# Molecular Recognition of a Tetratricopeptide Repeat Protein by an Antibody Fv

Target, tetratricopeptide repeat protein from *Rhizopogon vesiculosus* (possibly one domain of it): MSDEALIASCRGWSIAFKQALYAASGDAALAAKDYDRAIELYSAAIGLDSTTDTIFVSRCTAKLGKMEWDDALVDAQRVR

Starting antibody, heavy (H:) and light (L:) variable domains, each numbered sequentially; residues without a prefix belong to the target: VH: EVQLVQSGAEVKKPGESLRISCKGSGYTFSYSNVEWVRQMPGKGLEWMGDIDPLVSLTNYSPSFQGHVTISADKSISTAYLQWSSLKASDTAMYYCARYHSTKEGVDTYWGQGTLVTVSS VL: DIVMTQTPLSLPVTPGEPASISCKSSQSLFNSDDGRNYLTWYLQKPGQSPQLLIYWASNRASGVPDRFSGSGSGTDFTLKISRVEAEDVGVYYCQNNNVSYSTFGQGTKLEIK

Co-folded model of the target and the binder:
Amino acid sequence: MSDEALIASCRGWSIAFKQALYAASGDAALAAKDYDRAIELYSAAIGLDSTTDTIFVSRCTAKLGKMEWDDALVDAQRVR
Amino acid sequence: EVQLVQSGAEVKKPGESLRISCKGSGYTFSYSNVEWVRQMPGKGLEWMGDIDPLVSLTNYSPSFQGHVTISADKSISTAYLQWSSLKASDTAMYYCARYHSTKEGVDTYWGQGTLVTVSS
Amino acid sequence: DIVMTQTPLSLPVTPGEPASISCKSSQSLFNSDDGRNYLTWYLQKPGQSPQLLIYWASNRASGVPDRFSGSGSGTDFTLKISRVEAEDVGVYYCQNNNVSYSTFGQGTKLEIK
């Protein structure tokens, strides 16, 4: 399957699968220390379904990487 | 308020290039797909394609693949529809639409349309 | 390609009477990952951009009167208007949102007779 065919097939994915895609992309950005990008991707994933606690933990980690302590605390407190 | 404002009407000749725009405001642009829809005079709606600006993922209808280019610039909250060489059959109204789907529901907002007239 | 077939294509209705529009897709719009049917209904009033009526086959969009209802699953869907009003005139479209590319039905023109 070509990259274009794979990309084209993603439109029909469920909310949960799209959320997993954005979170995984956020993990990659986080590993690359691209904290702005990671926060963007995790925030989009949270917007799809805000009840997924693990993504708030991930976004908190990215915000700590940016030294945004107060904003990271909000994400940490959101987790159950 | 959510708004999509499209560029103005165009009168072009066959073979000319064209890029029309769709600027979103009142929401986080990169978190919603932007769809492009053609409506030929007196005809129904035709889905042309969309873009997810967050990951730069584009999808095209088979009928439009290779005939148009969809792109976005997140920094100015703008999506684009582009032809490298217009045909008279491209004469139509073109709409952009924000499609936003979450666990909570779906919301859409449509631009006002851009009339493109291609004639010799 | 998913073909979306609407019937009827033209629907003259007396004000106050019910209306029913059928949309049939060539493939199932049911998504087993989340249990939803990705079928959307729009209304395009004369001279206007389309507006969302129904999403996920049966959910009314914000601000849509409760006289509009959607039903169906898989390949067969119905939009009903319990009592047609003059402001309901326009063209109704169903749209598939369950695959990598989308398709619209041909449209159903609702007119007051």

The structures and binding effects described here are all computed predictions; none has been measured.

## 1. H:L57I, L:V99S, L:S100Y

The variant containing H:L57I, L:V99S and L:S100Y is predicted to bind the target about as tightly as the working design, here the starting antibody, which is kept. In CDR-H2, H:L57 only grazes I7, whereas H:I57 packs against E4 and A8. In CDR-L3, L:99 and L:100 make slight contact with the R11–G12 region before and after. The small hydrophobic gain at H:57 probably counts for little at the edge of the interface.

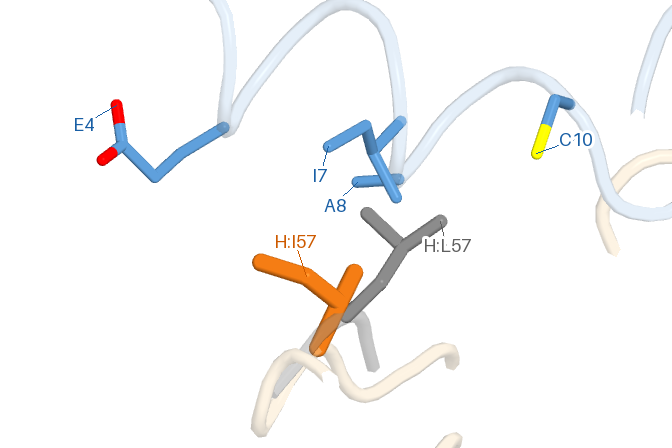
Close-up of H:L57I near target residues E4, I7, A8 and C10, with the old side chain gray, the new one orange and the target blue. The close-ups each come from a single predicted structure, whose polar contacts are dashed; the text follows the consensus of the predictions, so the two can differ.

## 2. H:D52I, L:D34Y, L:S100V

Predicted binding of the target after H:D52I, L:D34Y and L:S100V deteriorates, and the working design stands. H:D52, in CDR-H2, hydrogen-bonds to Y22 on a target helix, and L:D34, in CDR-L1, packs against S14 in a loop. L:S100 has only light contacts. The variant's placement is too uncertain to list new contacts, but isoleucine's side chain cannot hydrogen-bond to Y22, which may be part of the cost.

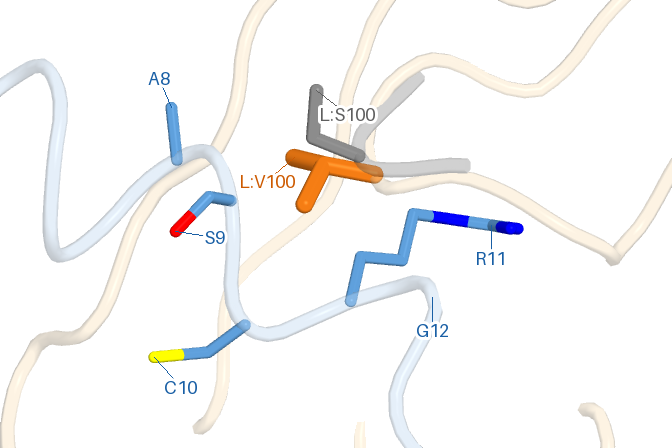
Close-up of L:S100V, laid onto the earlier design's pose, near A8, S9, C10, R11 and G12.

## 3. H:D50L, H:L54S, H:N59S

After H:D50L, H:L54S and H:N59S, the binder is expected to show a loss in affinity relative to the working design, which is retained. All three positions lie in CDR-H2. H:D50 forms a salt bridge with R11, and H:N59 packs on the same arginine. H:L54 packs on Y22, E40 and L41, while its backbone hydrogen-bonds to R37. No reliable model of the variant's contacts emerges. Leucine at H:50 cannot pair with R11's charge, and serine at H:54 offers less hydrophobic surface; either could contribute.

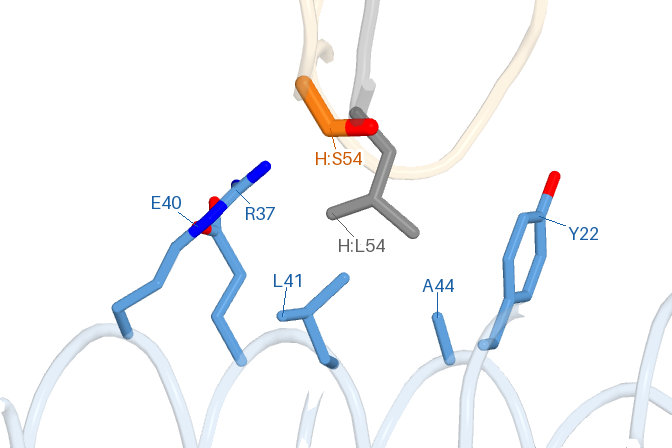
Close-up of H:L54S, laid onto the earlier design's pose, near Y22, R37, E40, L41 and A44.

## 4. H:L54W, H:S101F, L:D33L, L:N97E

Entry type: variant. Change: H:L54W, H:S101F, L:D33L and L:N97E. Predicted verdict: destabilizing for binding, so the working design is unchanged. H:L54 has the packing and backbone bond just described. The other three residues touch the target lightly: H:S101 at I15 and L48, L:D33 at S14, L:N97 at R11. The new arrangement is not predicted with confidence. Tryptophan is much larger than leucine and may not fit the space at H:54, but the four changes cannot be separated.

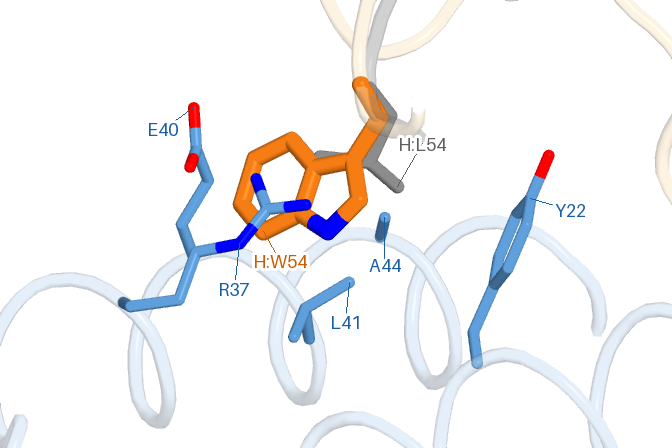
Close-up of H:L54W, laid onto the earlier design's pose, near Y22, R37, E40, L41 and A44.

## 5. H:Y31E, H:L54F, L:N98Q

After H:Y31E, H:L54F and L:N98Q, the predicted affinity for the target is lower, and the working design carries on. H:Y31, in CDR-H1, packs on S43 and A44 of a target helix; L:N98 lightly meets G12. Again the model of the variant is too unsure to show what replaces these contacts. Glutamate puts a charge where an aromatic ring had packed, a plausible penalty, though the change at H:54 could matter as much.

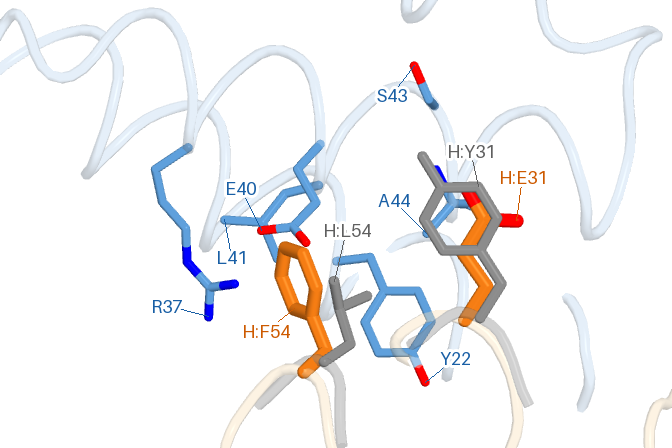
Close-up of H:L54F and H:Y31E, laid onto the earlier design's pose, near Y22, R37, E40, L41, S43 and A44.

## 6. H:Y31F, H:T102N, L:Y38F

H:Y31F, H:T102N and L:Y38F vs. the working design (predicted binding): advantage to the variant, which becomes the new working design. H:F31 keeps the packing on S43 and A44, and H:N102, in CDR-H3, keeps that on L48. L:F38, in CDR-L1, now packs on W13 and S14, where the tyrosine made only slight contact with S14 and I15. The unchanged L:D34 gains hydrogen bonds to S14 and to the backbone of I15. The hydrophobic ring of L:F38 probably suits W13, but the gain belongs to the set.

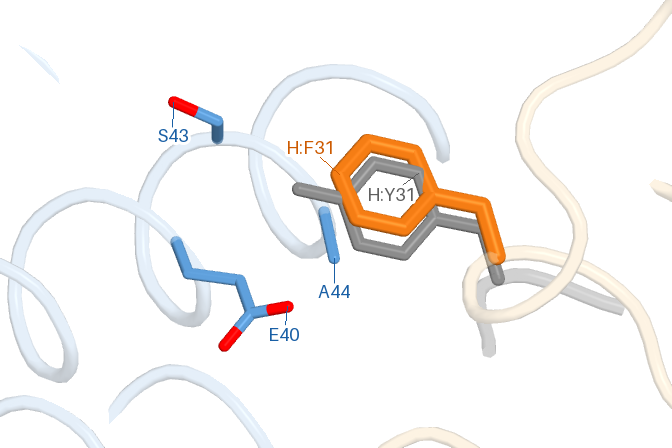
Close-up of H:Y31F near E40, S43 and A44.

## 7. H:S30T, H:L54N, L:Q27G

The variant containing H:S30T, H:L54N and L:Q27G is predicted to bind the target much more loosely, so the working design stays. H:S30 sits at the margin of E40 and L:Q27 at that of M1; H:L54 is the only one of the three with substantial contacts. The variant's own contacts cannot be read with confidence. Polar asparagine is a poor substitute for leucine's hydrophobic packing, which may explain some of the large loss.

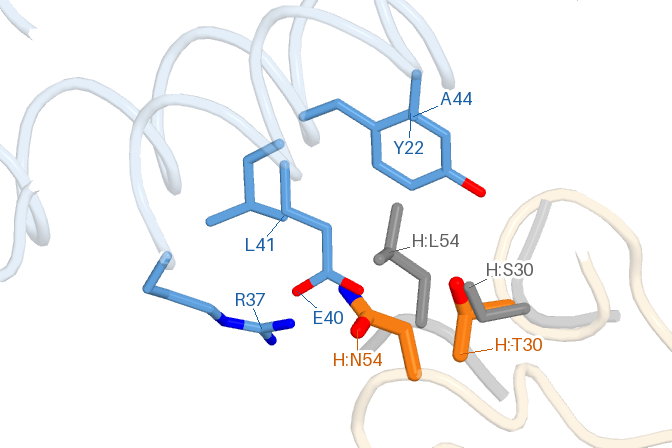
Close-up of H:L54N and H:S30T, laid onto the earlier design's pose, near Y22, R37, E40, L41 and A44.

## 8. H:F31H, H:D52S, H:L57Q

Predicted binding of the target after H:F31H, H:D52S and H:L57Q deteriorates, and the working design is kept. H:H31 still packs on S43 and A44. H:S52 keeps the hydrogen bond to Y22 but loses the packing there, and H:Q57 makes only glancing contacts. Nearby, H:N33 loses its hydrogen bond to K18. Serine also removes the negative charge of H:D52, which may matter beside a lysine.

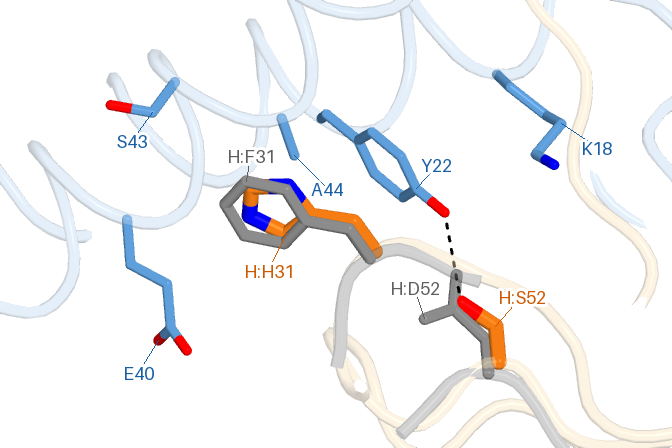
Close-up of H:F31H and H:D52S near K18, Y22, E40, S43 and A44.

## 9. H:F31M, H:V55W, L:N98H

After H:F31M, H:V55W and L:N98H, the binder is expected to show a loss in affinity relative to the working design, which remains in place. H:M31 holds the contacts with S43 and A44. H:V55, in CDR-H2, packs only on Y22; H:W55 spreads over E4, I7, Y22, S25 and L41. A salt bridge from H:D50 to R11 also appears. Against this, H:N33 loses its bond to K18, and H:E35 and H:W47 lose their packing on W13. The contacts do not settle why the balance is unfavorable.

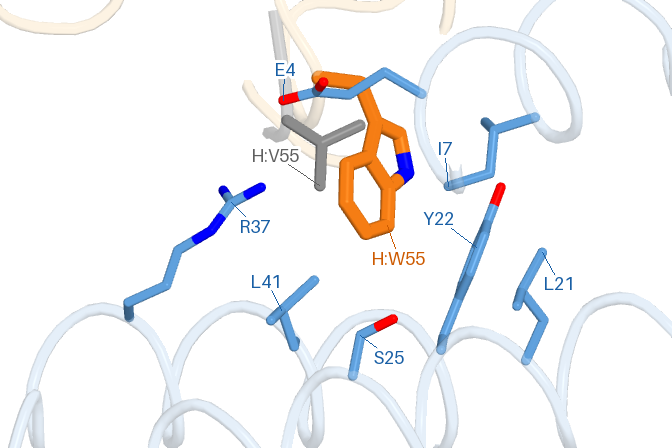
Close-up of H:V55W near E4, I7, L21, Y22, S25, R37 and L41.

## 10. H:D52Y, H:S101L, H:K103Y, L:F38V

Entry type: variant. Change: H:D52Y, H:S101L, H:K103Y and L:F38V. Predicted verdict: strongly destabilizing for binding; the working design is untouched. Every position here has real contacts: H:D52 with Y22, H:S101 with I15, H:K103 with L48 through its backbone and with D49 by packing, and L:F38 with W13 and S14. What follows the changes is not confidently modelled. The set removes both charges, at H:52 and H:103, and a ring at L:38, any of which may contribute.

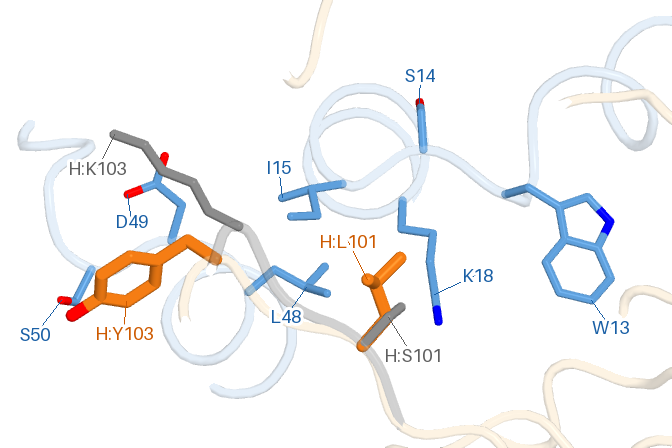
Close-up of H:K103Y and H:S101L near W13, S14, I15, K18, L48, D49 and S50.

## 11. H:Y99N, H:H100Y, H:S101Q

After H:Y99N, H:H100Y and H:S101Q, the predicted affinity for the target is higher, and this variant becomes the working design. All three changes are in CDR-H3. H:N99 keeps its predecessor's packing on W13. H:H100 has no steady contact, whereas H:Y100 hydrogen-bonds to the backbone of G47 and packs on L48. H:Q101 keeps the packing on I15 and adds a hydrogen bond to the backbone of W13. H:N102 gains one to G47's backbone. These polar contacts likely outweigh lost packing by L:F38 on W13 and L:W56 on I15.

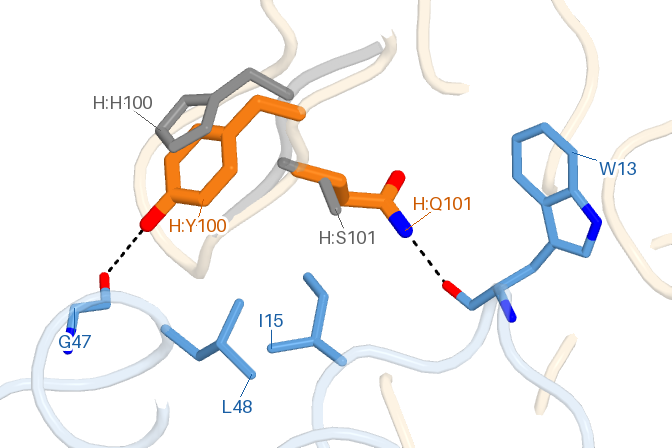
Close-up of H:S101Q and H:H100Y near W13, I15, G47 and L48.

## 12. H:N102D, H:K103G, L:F38M, L:N97F

H:N102D, H:K103G, L:F38M and L:N97F vs. the working design (predicted binding): advantage to the working design. H:D102 still packs on L48 but loses the hydrogen bond to G47's backbone. H:G103 keeps the backbone pairing with L48 but, without a side chain, gives up the packing on D49. L:M38 and L:F97 both pack on W13, so the light chain shows no obvious deficit. The heavy-chain losses are the likelier cause.

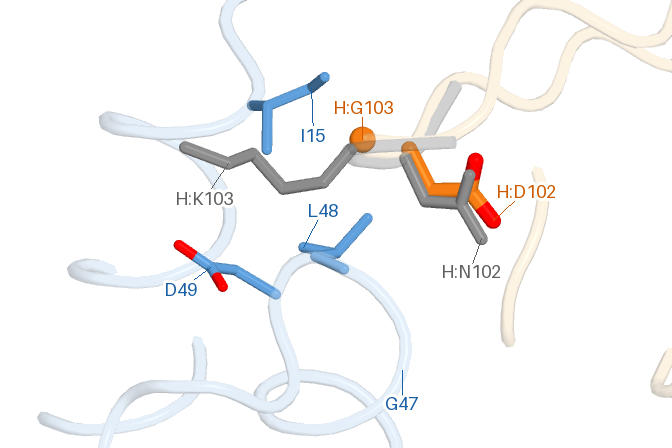
Close-up of H:N102D and H:K103G near I15, G47, L48 and D49.

## 13. H:L57I, H:T108I, L:N97G, L:V99S

The variant containing H:L57I, H:T108I, L:N97G and L:V99S is predicted to bind the target more tightly and becomes the working design. H:I57 now packs on R11, where leucine had no steady contact. L:G97 exchanges side-chain packing on W13 for a backbone-to-backbone hydrogen bond with it. H:Q101, L:F38 and L:T40 also come to pack on W13. H:108 has no steady contact either way, and L:99 has only faint ones. The fuller surround of W13 may explain the gain, but no single change can claim it.

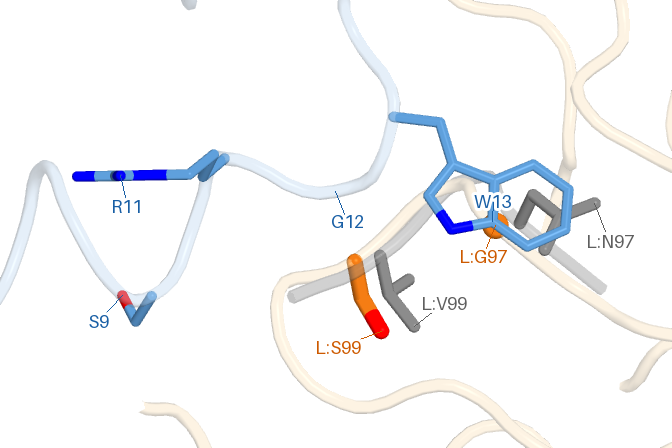
Close-up of L:V99S and L:N97G near S9, R11, G12 and W13.

## 14. H:Y100I, L:D33S, L:S100N

Predicted binding of the target after H:Y100I, L:D33S and L:S100N deteriorates, and the working design holds. H:I100 loses both the hydrogen bond to G47's backbone and the packing on L48, and H:N102 loses its own bond to G47. L:N100 merely skims S9, on which the serine had packed; L:33 remains peripheral. Isoleucine's side chain cannot form tyrosine's hydrogen bond, a likely part of the loss.

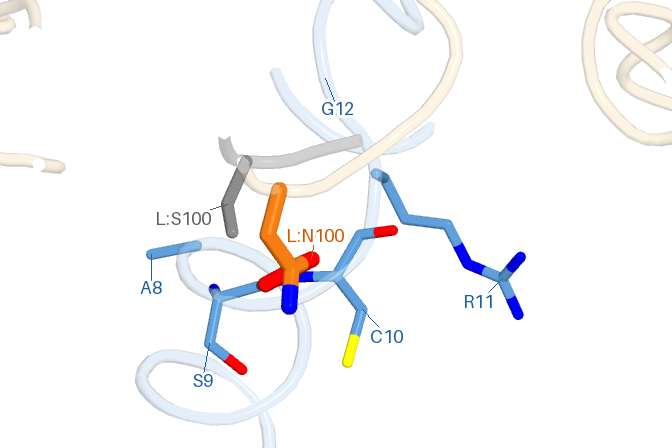
Close-up of L:S100N near A8, S9, C10, R11 and G12.

## 15. H:S30A, H:F31N, H:D52R, L:S100G

After H:S30A, H:F31N, H:D52R and L:S100G, the binder is expected to show a large loss in affinity relative to the working design, which is retained. H:N31 keeps A44 but drops S43, and L:G100 loses S9. H:R52 still hydrogen-bonds to Y22 and gains packing, yet its positive charge lies close to that of K18. The whole binder shifts, and H:N33 loses its bond to K18. Repulsion between like charges probably contributes.

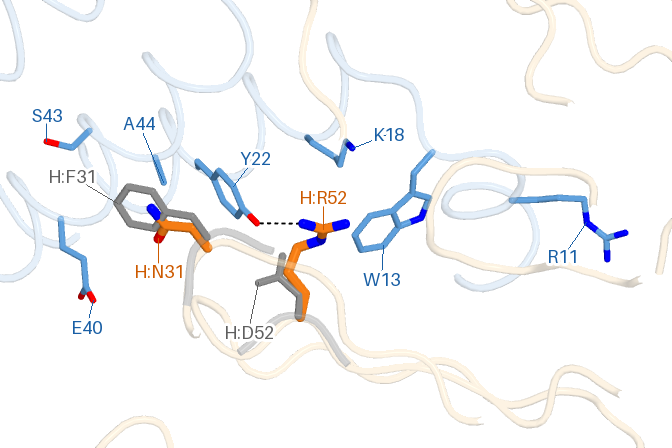
Close-up of H:D52R and H:F31N near R11, W13, K18, Y22, E40, S43 and A44.

The overall best is the design from variant 13, predicted to bind far better than the starting antibody: VH: EVQLVQSGAEVKKPGESLRISCKGSGYTFSFSNVEWVRQMPGKGLEWMGDIDPLVSITNYSPSFQGHVTISADKSISTAYLQWSSLKASDTAMYYCARNYQNKEGVDIYWGQGTLVTVSS VL: DIVMTQTPLSLPVTPGEPASISCKSSQSLFNSDDGRNFLTWYLQKPGQSPQLLIYWASNRASGVPDRFSGSGSGTDFTLKISRVEAEDVGVYYCQNGNSSYSTFGQGTKLEIK

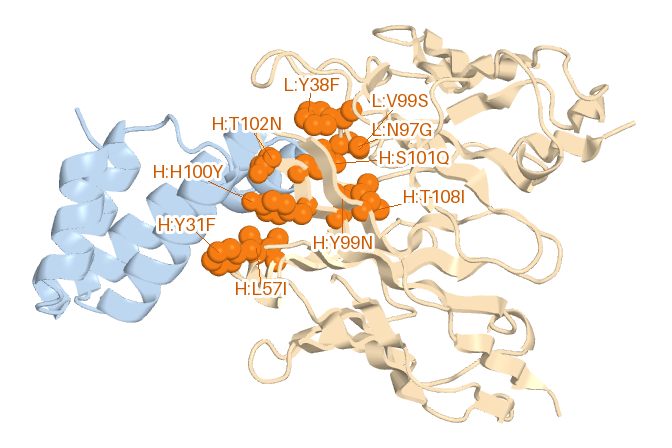
The whole final complex, with the target pale blue, the binder pale orange and the side chains that differ from the start shown as orange spheres.

## What This Target Wants from a Binder

The predictions favor a heavy chain that grips the target's helices and a light chain that gathers around W13. Since changes came in groups, these lessons are tendencies.

In CDR-H2, H:54 favors leucine: serine, asparagine, phenylalanine and tryptophan all appear in weaker variants. H:52 favors aspartate, which meets Y22; serine and arginine keep that hydrogen bond, yet their variants still lose. A positive charge near K18 looks especially unwise. At H:55, a larger side chain brings more contacts without a predicted benefit.

At H:31, phenylalanine against S43 and A44 is the best choice seen; glutamate, histidine, methionine and asparagine all accompany losses. In CDR-H3, the predictions favor tyrosine at H:100 and asparagine at H:102, which reach G47's backbone, glutamine at H:101 beside W13 and I15, and lysine at H:103 near D49.

On the light chain, L:38 favors phenylalanine over valine or methionine, and L:97 favors glycine, with its backbone bond to W13. L:100 is best left as a small serine: tyrosine was merely level, while valine, asparagine and glycine came with losses. Above all, avoid trading an established polar or hydrophobic contact for mere bulk.